A cysteine on a loop of the target gives this site its character, sitting beside the strands of a beta sheet. The target is the SUEL-type lectin domain of beta-galactosidase 14 from Arabidopsis thaliana, and our binder is a 74-residue miniprotein.

Here is the target: KDMRLKAVMRCPPEKQMVEVQFASFGDPTGTCGNFTMGKCSASKSKEVVEKECLGRNYCSIVVARETFGDKGCPEIVKTLAVQVKCE

And here is the starting binder: GKKAYVLIDKEEKTVGYELYVGGIEARKLFPDLKTEEEFKKAVKEIAKEALEAIASHGLEEEFKDLVEKLKKIL

Predicted complex (target, then binder):
Amino acid sequence: KDMRLKAVMRCPPEKQMVEVQFASFGDPTGTCGNFTMGKCSASKSKEVVEKECLGRNYCSIVVARETFGDKGCPEIVKTLAVQVKCE
Amino acid sequence: GKKAYVLIDKEEKTVGYELYVGGIEARKLFPDLKTEEEFKKAVKEIAKEALEAIASHGLEEEFKDLVEKLKKIL
């Protein structure tokens, strides 16, 4: 079993993820619809989410520095914020 | 469908929220909380952010039980 935290993204039945509108592993601020990227965002955050989720009804992303090729800010608590469009 | 959900897991020290509305799925997670102080701060932060998200989408009545719980956290 995998003990690592996963971000599960899921669309309603018969819909799939067609666009990643926001993705940041780092220090995002704001709330859904209004997320803003901070200084500590892993540069490949959006690419990682797109690769795992586009064209799918369901995806699962391990939320760890290794997943995103994390580039720094070792002293902060990093968070993941993701916003996708389902169609 | 619409969905609003808040995760507060003291055992795993993880917190976050999920919102689905208007065809948009959004999620925020704090995965790497190491201390009780970090956890308590993240809980307050997530409660505030979730309330703002629900309010900005006009969903307070639809999720009123969740809204009431989140206000008690703050």

That cysteine is the target's Cys32, and the binder's first helix and its second and third strands gather around it. The third strand also runs along the target's sheet, pairing backbone to backbone with Leu80, Val82 and Val84. Every edit is in the binder, and each mutant is built from and compared with the best design so far, the current lead. All the structures and binding effects come from computation, and none from measurement.

We begin on the third strand with Glu25 to Asp. The glutamate lies against the target's Met9 and Val84, and shares a backbone hydrogen bond with Val84. This mutant is predicted to bind far more weakly. Aspartate keeps the backbone bond but loses the packing, and the binder's Arg27 comes away from the target's Ala7 and Met9. A shorter side chain probably covers less of this nonpolar patch while holding a charge closer to it.

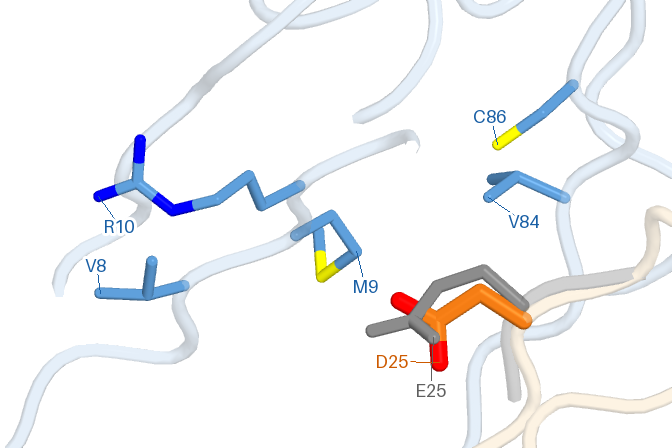
Glu25 to Asp, with the old side chain gray, the new one orange, and target residues including Met9 and Val84 blue. Dashes in these pictures mark polar contacts in a single prediction; the text goes by what most predictions agree on, which may be fewer bonds.

Further along the strand, we have Leu29 to Pro. The leucine touches the target's Leu5 and Ala7 and pairs with the backbone of Leu80. The edit is computed to be strongly unfavorable, and the binder can no longer be placed reliably on the target. Proline lacks an amide hydrogen and restricts the backbone, so it plausibly disturbs the strand pairing.

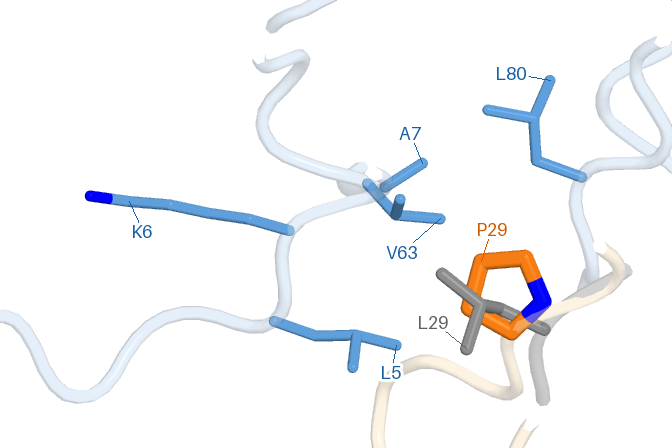
Leu29 to Pro, with the target's Leu5, Ala7, Val63 and Leu80.

Next door comes Phe30 to Tyr, where the phenyl ring rests on the target's Thr79. This one ranks higher and becomes the current lead. Tyrosine keeps that contact, while the binder's Lys28 gives up a hydrogen bond to the backbone of the target's Pro28 and settles against Thr79 too. A ring with a polar tip may better suit this partly polar spot, although no new hydrogen bond appears.

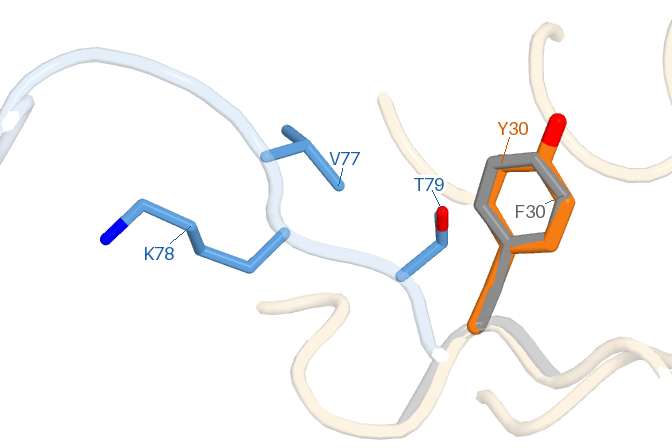
Phe30 to Tyr, beside the target's Val77, Lys78 and Thr79.

At the binder's amino terminus, take Gly1 to Met. The glycine has no lasting contact with the target. The edit is predicted to strengthen binding slightly, and we carry it forward. Methionine reaches the target's Pro12, presumably adding a little nonpolar packing at the rim of the site.

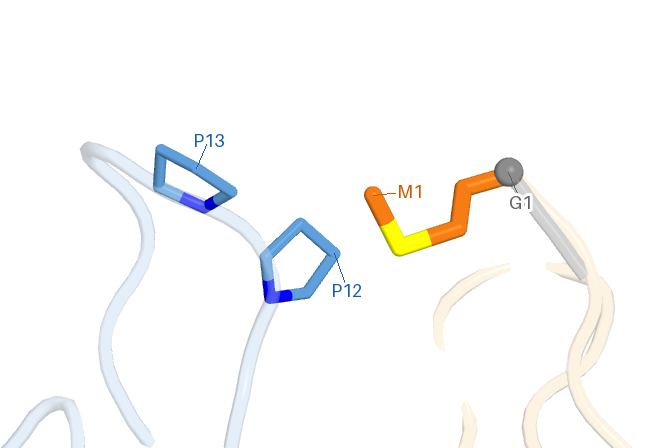
Gly1 to Met, near the target's Pro12 and Pro13.

Now consider Arg27 to Val, in the middle of the third strand. The arginine lies across the target's Ala7 and Met9 and hydrogen bonds to the backbones of Val8 and Val82. Predicted binding is essentially unchanged, so the current lead stands. Valine keeps Met9 and the Val82 pairing but lets go of Ala7 and Val8. Its natural preference for strands may offset those losses.

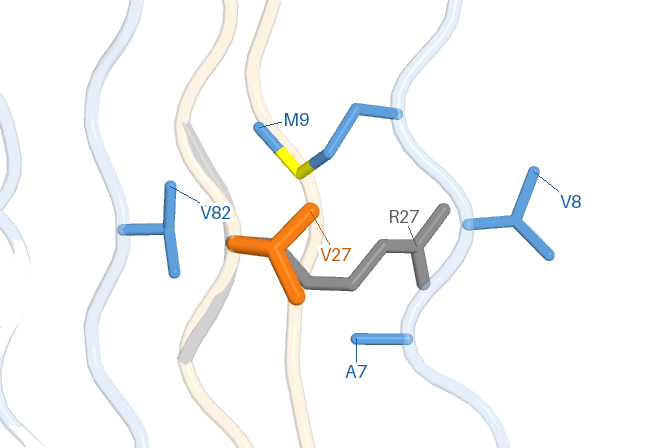
Arg27 to Val, with the target's Ala7, Val8, Met9 and Val82.

Over on the helix, we have Ala53 to Asp. The alanine only grazes the target's Thr31 and Cys32. The mutant ranks far lower. Aspartate actually touches and hydrogen bonds to both, but the binder's Tyr17 loses its bond to the Cys32 backbone, and its Glu25 loses one it had acquired to the backbone of the target's Arg10. Burying a charge in so close a space probably costs more than the new bonds repay.

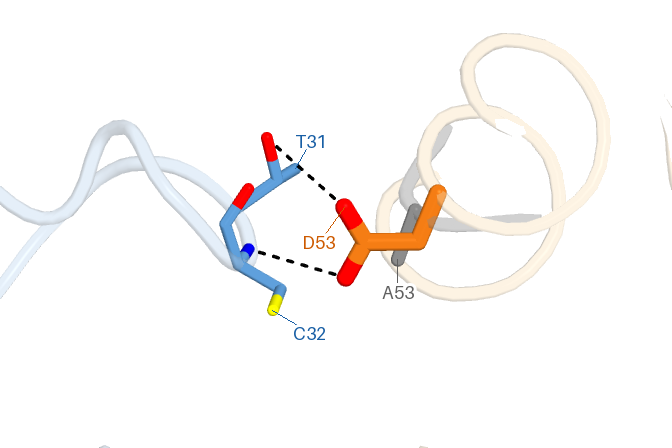
Ala53 to Asp, facing the target's Thr31 and Cys32.

The next mutant combines Thr14 to Glu, Arg27 to Val and Ser56 to Lys. On the target, the threonine touches Leu5, the arginine meets Ala7, Val8, Met9 and Val82, and the serine brushes Cys32. Together the edits are computed to be slightly favorable, and all three enter the current lead. Glu14 stays on the target's Leu5, Val27 lies against its Met9 and Val82, and Lys56 reaches its Gly33. The binder's Tyr17 and Glu49 also gain hydrogen bonds with the target's Thr31. A better fit around the cysteine loop may be responsible, but we cannot credit any single edit.

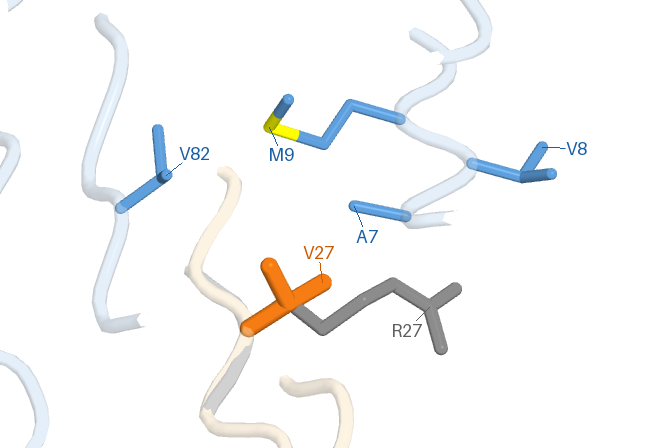
Arg27 to Val in the combined mutant, with the target's Ala7, Val8, Met9 and Val82.

Another trio follows: Tyr20 to Ser, Glu25 to Val and Tyr30 to Lys. Tyr20 covers the target's Pro12 and Cys86, Glu25 meets its Met9, Arg10 and Val84, and Tyr30 rests on its Thr79. The mutant ranks about level with the current lead and is not kept. Serine makes no lasting contact, valine retains Met9 and the Val84 pairing, and lysine moves to the target's Val77. New packing by the binder's Tyr17, Leu19 and Ile24 may compensate for what is lost.

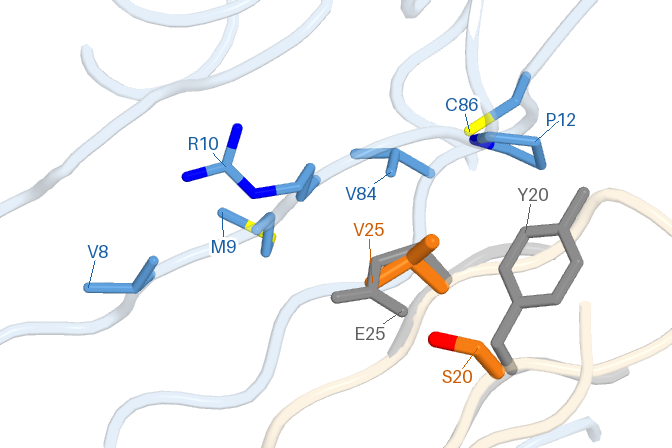
Glu25 to Val and Tyr20 to Ser, with the target's Met9, Pro12, Val84 and Cys86.

What about Glu25 to Leu on its own? The glutamate sits on the target's Met9 and Val84 and bonds to the Arg10 backbone. This edit is predicted to weaken binding. Leucine preserves the packing and the strand pairing, but its side chain cannot bond to Arg10, and the binder's Ala26 and Val27 lose some packing too. Since valine also lacks that bond and was tolerated in combination, leucine's shape may matter as well.

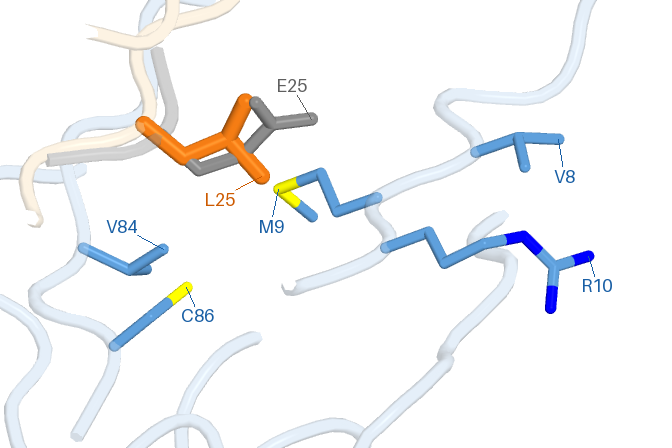
Glu25 to Leu, among the target's Met9, Arg10 and Val84.

Back on the helix, the edit is Glu38 to Tyr, at a residue that touches the target's Val77. The mutant ranks slightly lower. Tyrosine still meets Val77, but the binder's Tyr17, Glu49 and Ala53 lose their contacts with the target's Thr31. The bulkier ring may nudge the helix, loosening the fit at the cysteine loop.

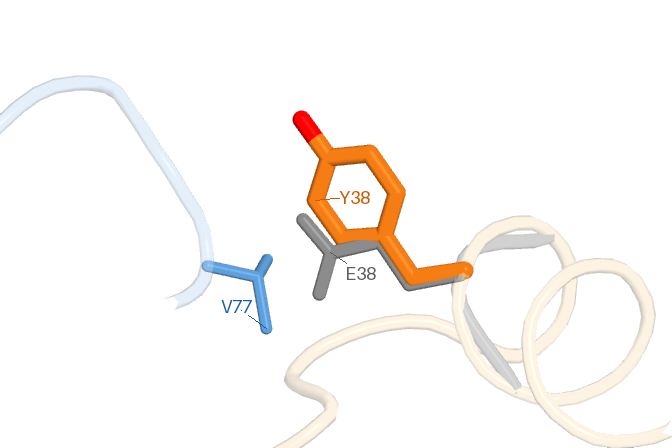
Glu38 to Tyr, next to the target's Val77.

On the second strand we have Glu14 to Ile, where the glutamate leans on the target's Leu5. The change is computed to be unfavorable. Although more hydrophobic, isoleucine finds no stable partner. The binder's Val15 meets Leu5 instead, and its Val27 loses packing against the target's Met9 and Val82. This suggests that the binder shifts at the expense of its central strand.

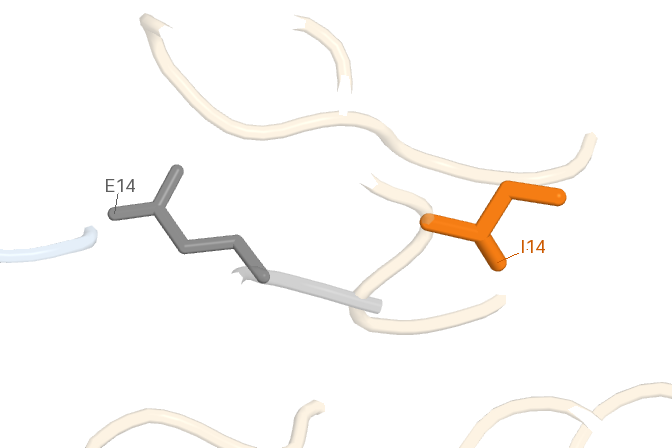
Glu14 to Ile, with the old binder laid onto the new pose and no target residue near enough to draw.

Now three edits fall on the third strand: Glu25 to Asn, Lys28 to Leu and Leu29 to Pro. On the target, the glutamate contacts Met9, Arg10 and Val84, the lysine Thr79 and Ala81, and the leucine Leu5, Ala7 and Leu80. The mutant is predicted to bind far more weakly, and no trustworthy arrangement of the complex emerges. Proline is the natural suspect, having done the same alone, though the other edits may contribute.

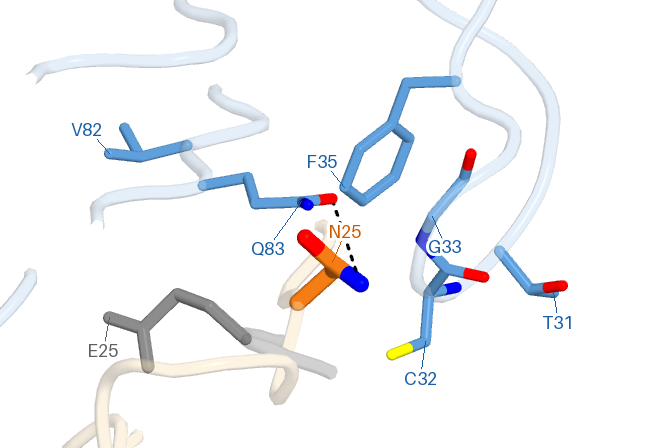
Glu25 to Asn, with the old binder laid onto the new pose, near the target's Thr31, Cys32, Phe35 and Gln83.

Ile24 to Val trims a carbon from a side chain that lies against the target's Gln83. The ranking hardly moves, and the current lead keeps isoleucine. Valine still reaches Gln83, so the extra carbon seems dispensable. Elsewhere, contacts with the target's Thr31 fade, while its Arg65 forms a salt bridge with the binder's Asp32 but also nears the like charge of the binder's Lys34.

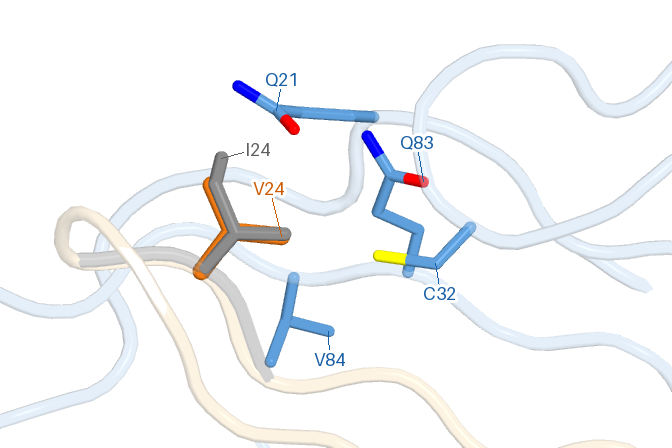
Ile24 to Val, with the target's Gln21, Cys32, Gln83 and Val84.

Then comes Lys28 to Val. The lysine stretches over the target's Thr79 and Ala81. This mutant ranks lower. Valine keeps Ala81 and finds the target's Phe35, but loses Thr79, and the binder's Ala26 and Val27 slip off the target's Gln83 and Val82. Lysine's long, flexible chain probably follows this surface better than a short, branched one.

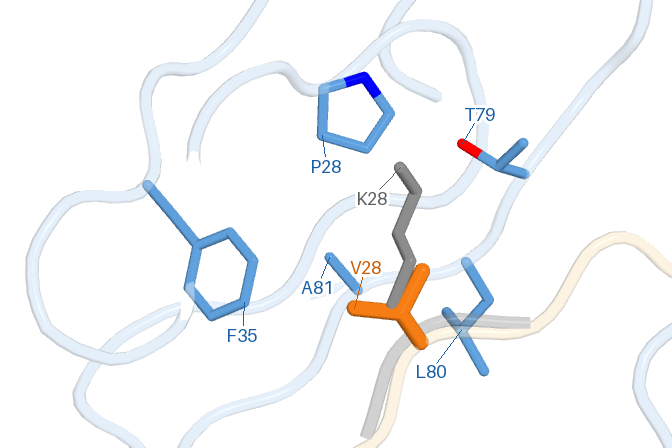
Lys28 to Val, with the target's Pro28, Phe35, Thr79 and Ala81.

We return to the terminus for Met1 to Tyr, where methionine touches the target's Pro12. The edit is computed to be about neutral, and methionine stays. Tyrosine rests on the same proline, suggesting that either large side chain can supply this contact.

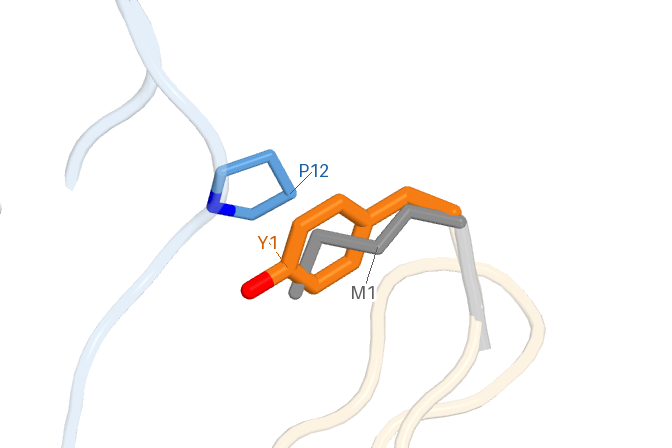
Met1 to Tyr, beside the target's Pro12.

In the first strand, Leu7 to Thr changes a residue that only skims the target's Leu5. The mutant is predicted to bind more weakly. Threonine has no persistent target contact, and salt bridges even appear elsewhere, so the interface contacts do not readily explain the result. Perhaps leucine helps support the binder's own fold.

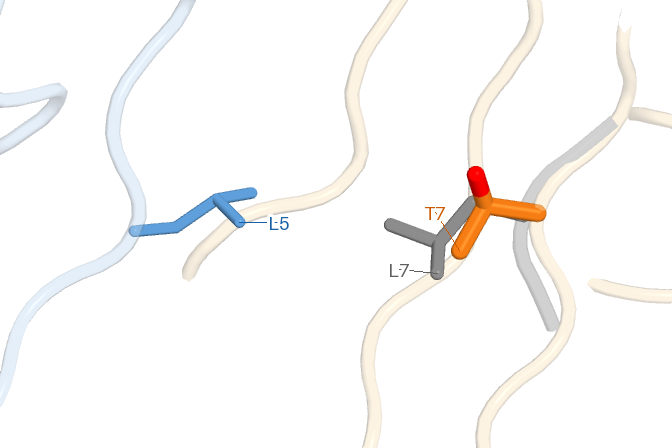
Leu7 to Thr, near the target's Leu5.

Here is Glu25 to Asn by itself, again replacing the glutamate that meets the target's Met9, Arg10 and Val84. Predicted binding stays about the same, and the current lead is unchanged. Asparagine keeps the Met9 packing and the bonds to the Arg10 and Val84 backbones. A negative charge therefore seems unnecessary. Asparagine is also about the size of aspartate, so shortness alone is unlikely to explain that earlier result, although it came in a different background.

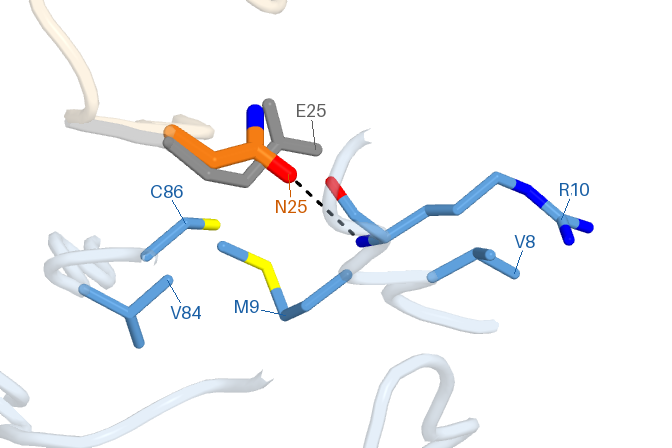
Glu25 to Asn, with the target's Met9, Arg10 and Val84.

Now combine Glu25 to Asn, Val27 to Ser and Leu29 to Pro. The original residues line up over the target's Met9, Ala7 and Leu5 and pair with its Val84, Val82 and Leu80. The combination is computed to be highly unfavorable. This time the modelled strand stays paired, with asparagine and serine on Met9 and proline among the target's Leu5, Ala7, Val63 and Leu80. The binder's His57 loses packing against the target's Cys32, but the contacts hardly explain so large a drop. Strain from proline, perhaps compounded by serine's weaker strand preference, is a reasonable guess.

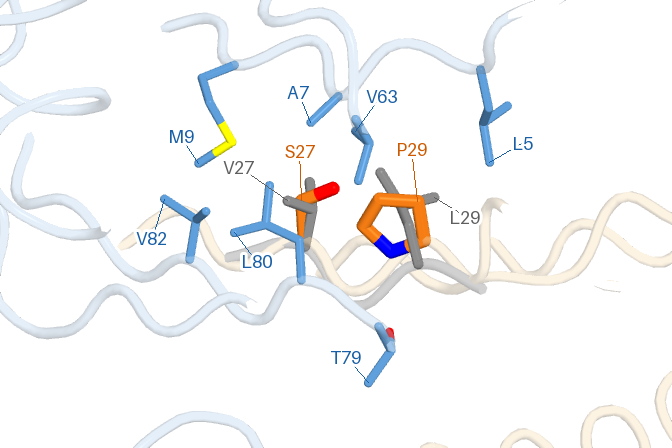
Leu29 to Pro and Val27 to Ser, with the target's Leu5, Ala7, Met9, Leu80 and Val82.

Consider Met1 to Val, Leu19 to Val and Val27 to Leu. Met1 touches the target's Pro12, Leu19 just brushes its Cys32, and Val27 sits on its Met9 and Val82. The mutant ranks far lower. Val1 loses Pro12, although Val19 now meets Cys32 and Leu27 adds the target's Ala7. The binder's Glu25, Lys28 and Glu38 lose their respective contacts with the target's Arg10, Thr79 and Val77. Leucine may crowd the paired strands, but the three effects cannot be separated.

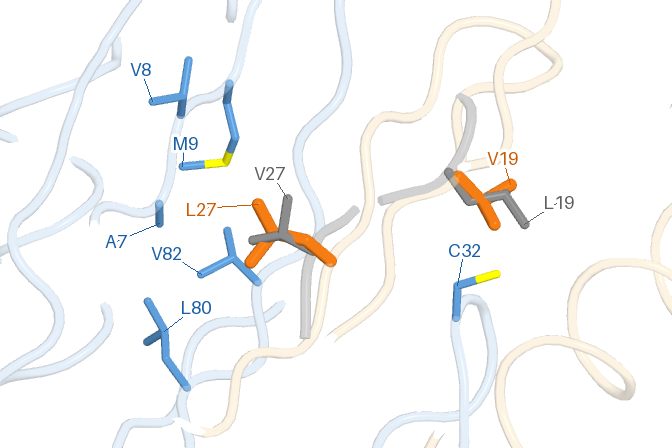
Val27 to Leu and Leu19 to Val, with the target's Ala7, Met9, Cys32 and Val82.

The best design overall therefore carries Gly1 to Met, Thr14 to Glu, Arg27 to Val, Phe30 to Tyr and Ser56 to Lys. It is predicted to bind far more tightly than the starting binder, and its interface is modelled with confidence.

Its sequence is: MKKAYVLIDKEEKEVGYELYVGGIEAVKLYPDLKTEEEFKKAVKEIAKEALEAIAKHGLEEEFKDLVEKLKKIL

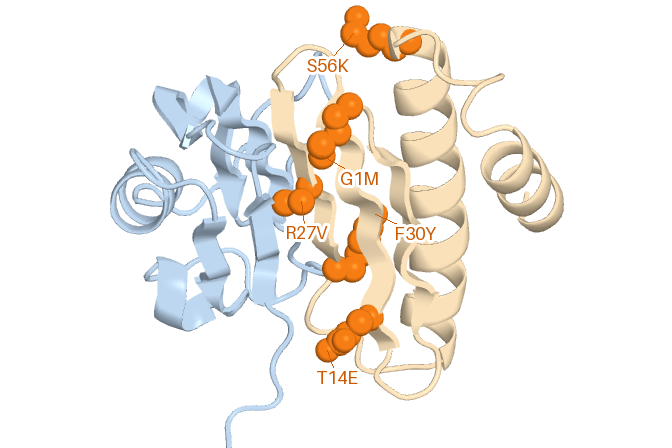
The whole final complex, with the target pale blue, the binder pale orange, and side chains that differ from the start as orange spheres.

So what does this target want? The predictions favor a binder strand, positions 24 to 30, paired with the target's backbone from Leu80 to Val84. At binder position 25 they favor glutamate or asparagine, which cover the target's Met9 and bond to its Arg10 backbone, over aspartate or leucine. Position 24 accepts isoleucine or valine, and 27 valine or arginine. The long lysine is preferred to valine at 28, leucine suits the nonpolar patch under 29, and tyrosine is preferred to phenylalanine at 30.

Around that strand, the predictions favor a large side chain at binder position 1 to reach the target's Pro12, leucine over threonine at 7, and glutamate over isoleucine at 14 and, narrowly, over tyrosine at 38. Facing the target's Thr31 and Cys32, they favor a small, uncharged residue at binder position 53, with the binder's Tyr17 free to hydrogen bond to the loop. Above all, they argue against proline in the pairing strand, and against aspartate at 25 or 53, where its charge would sit close against the target.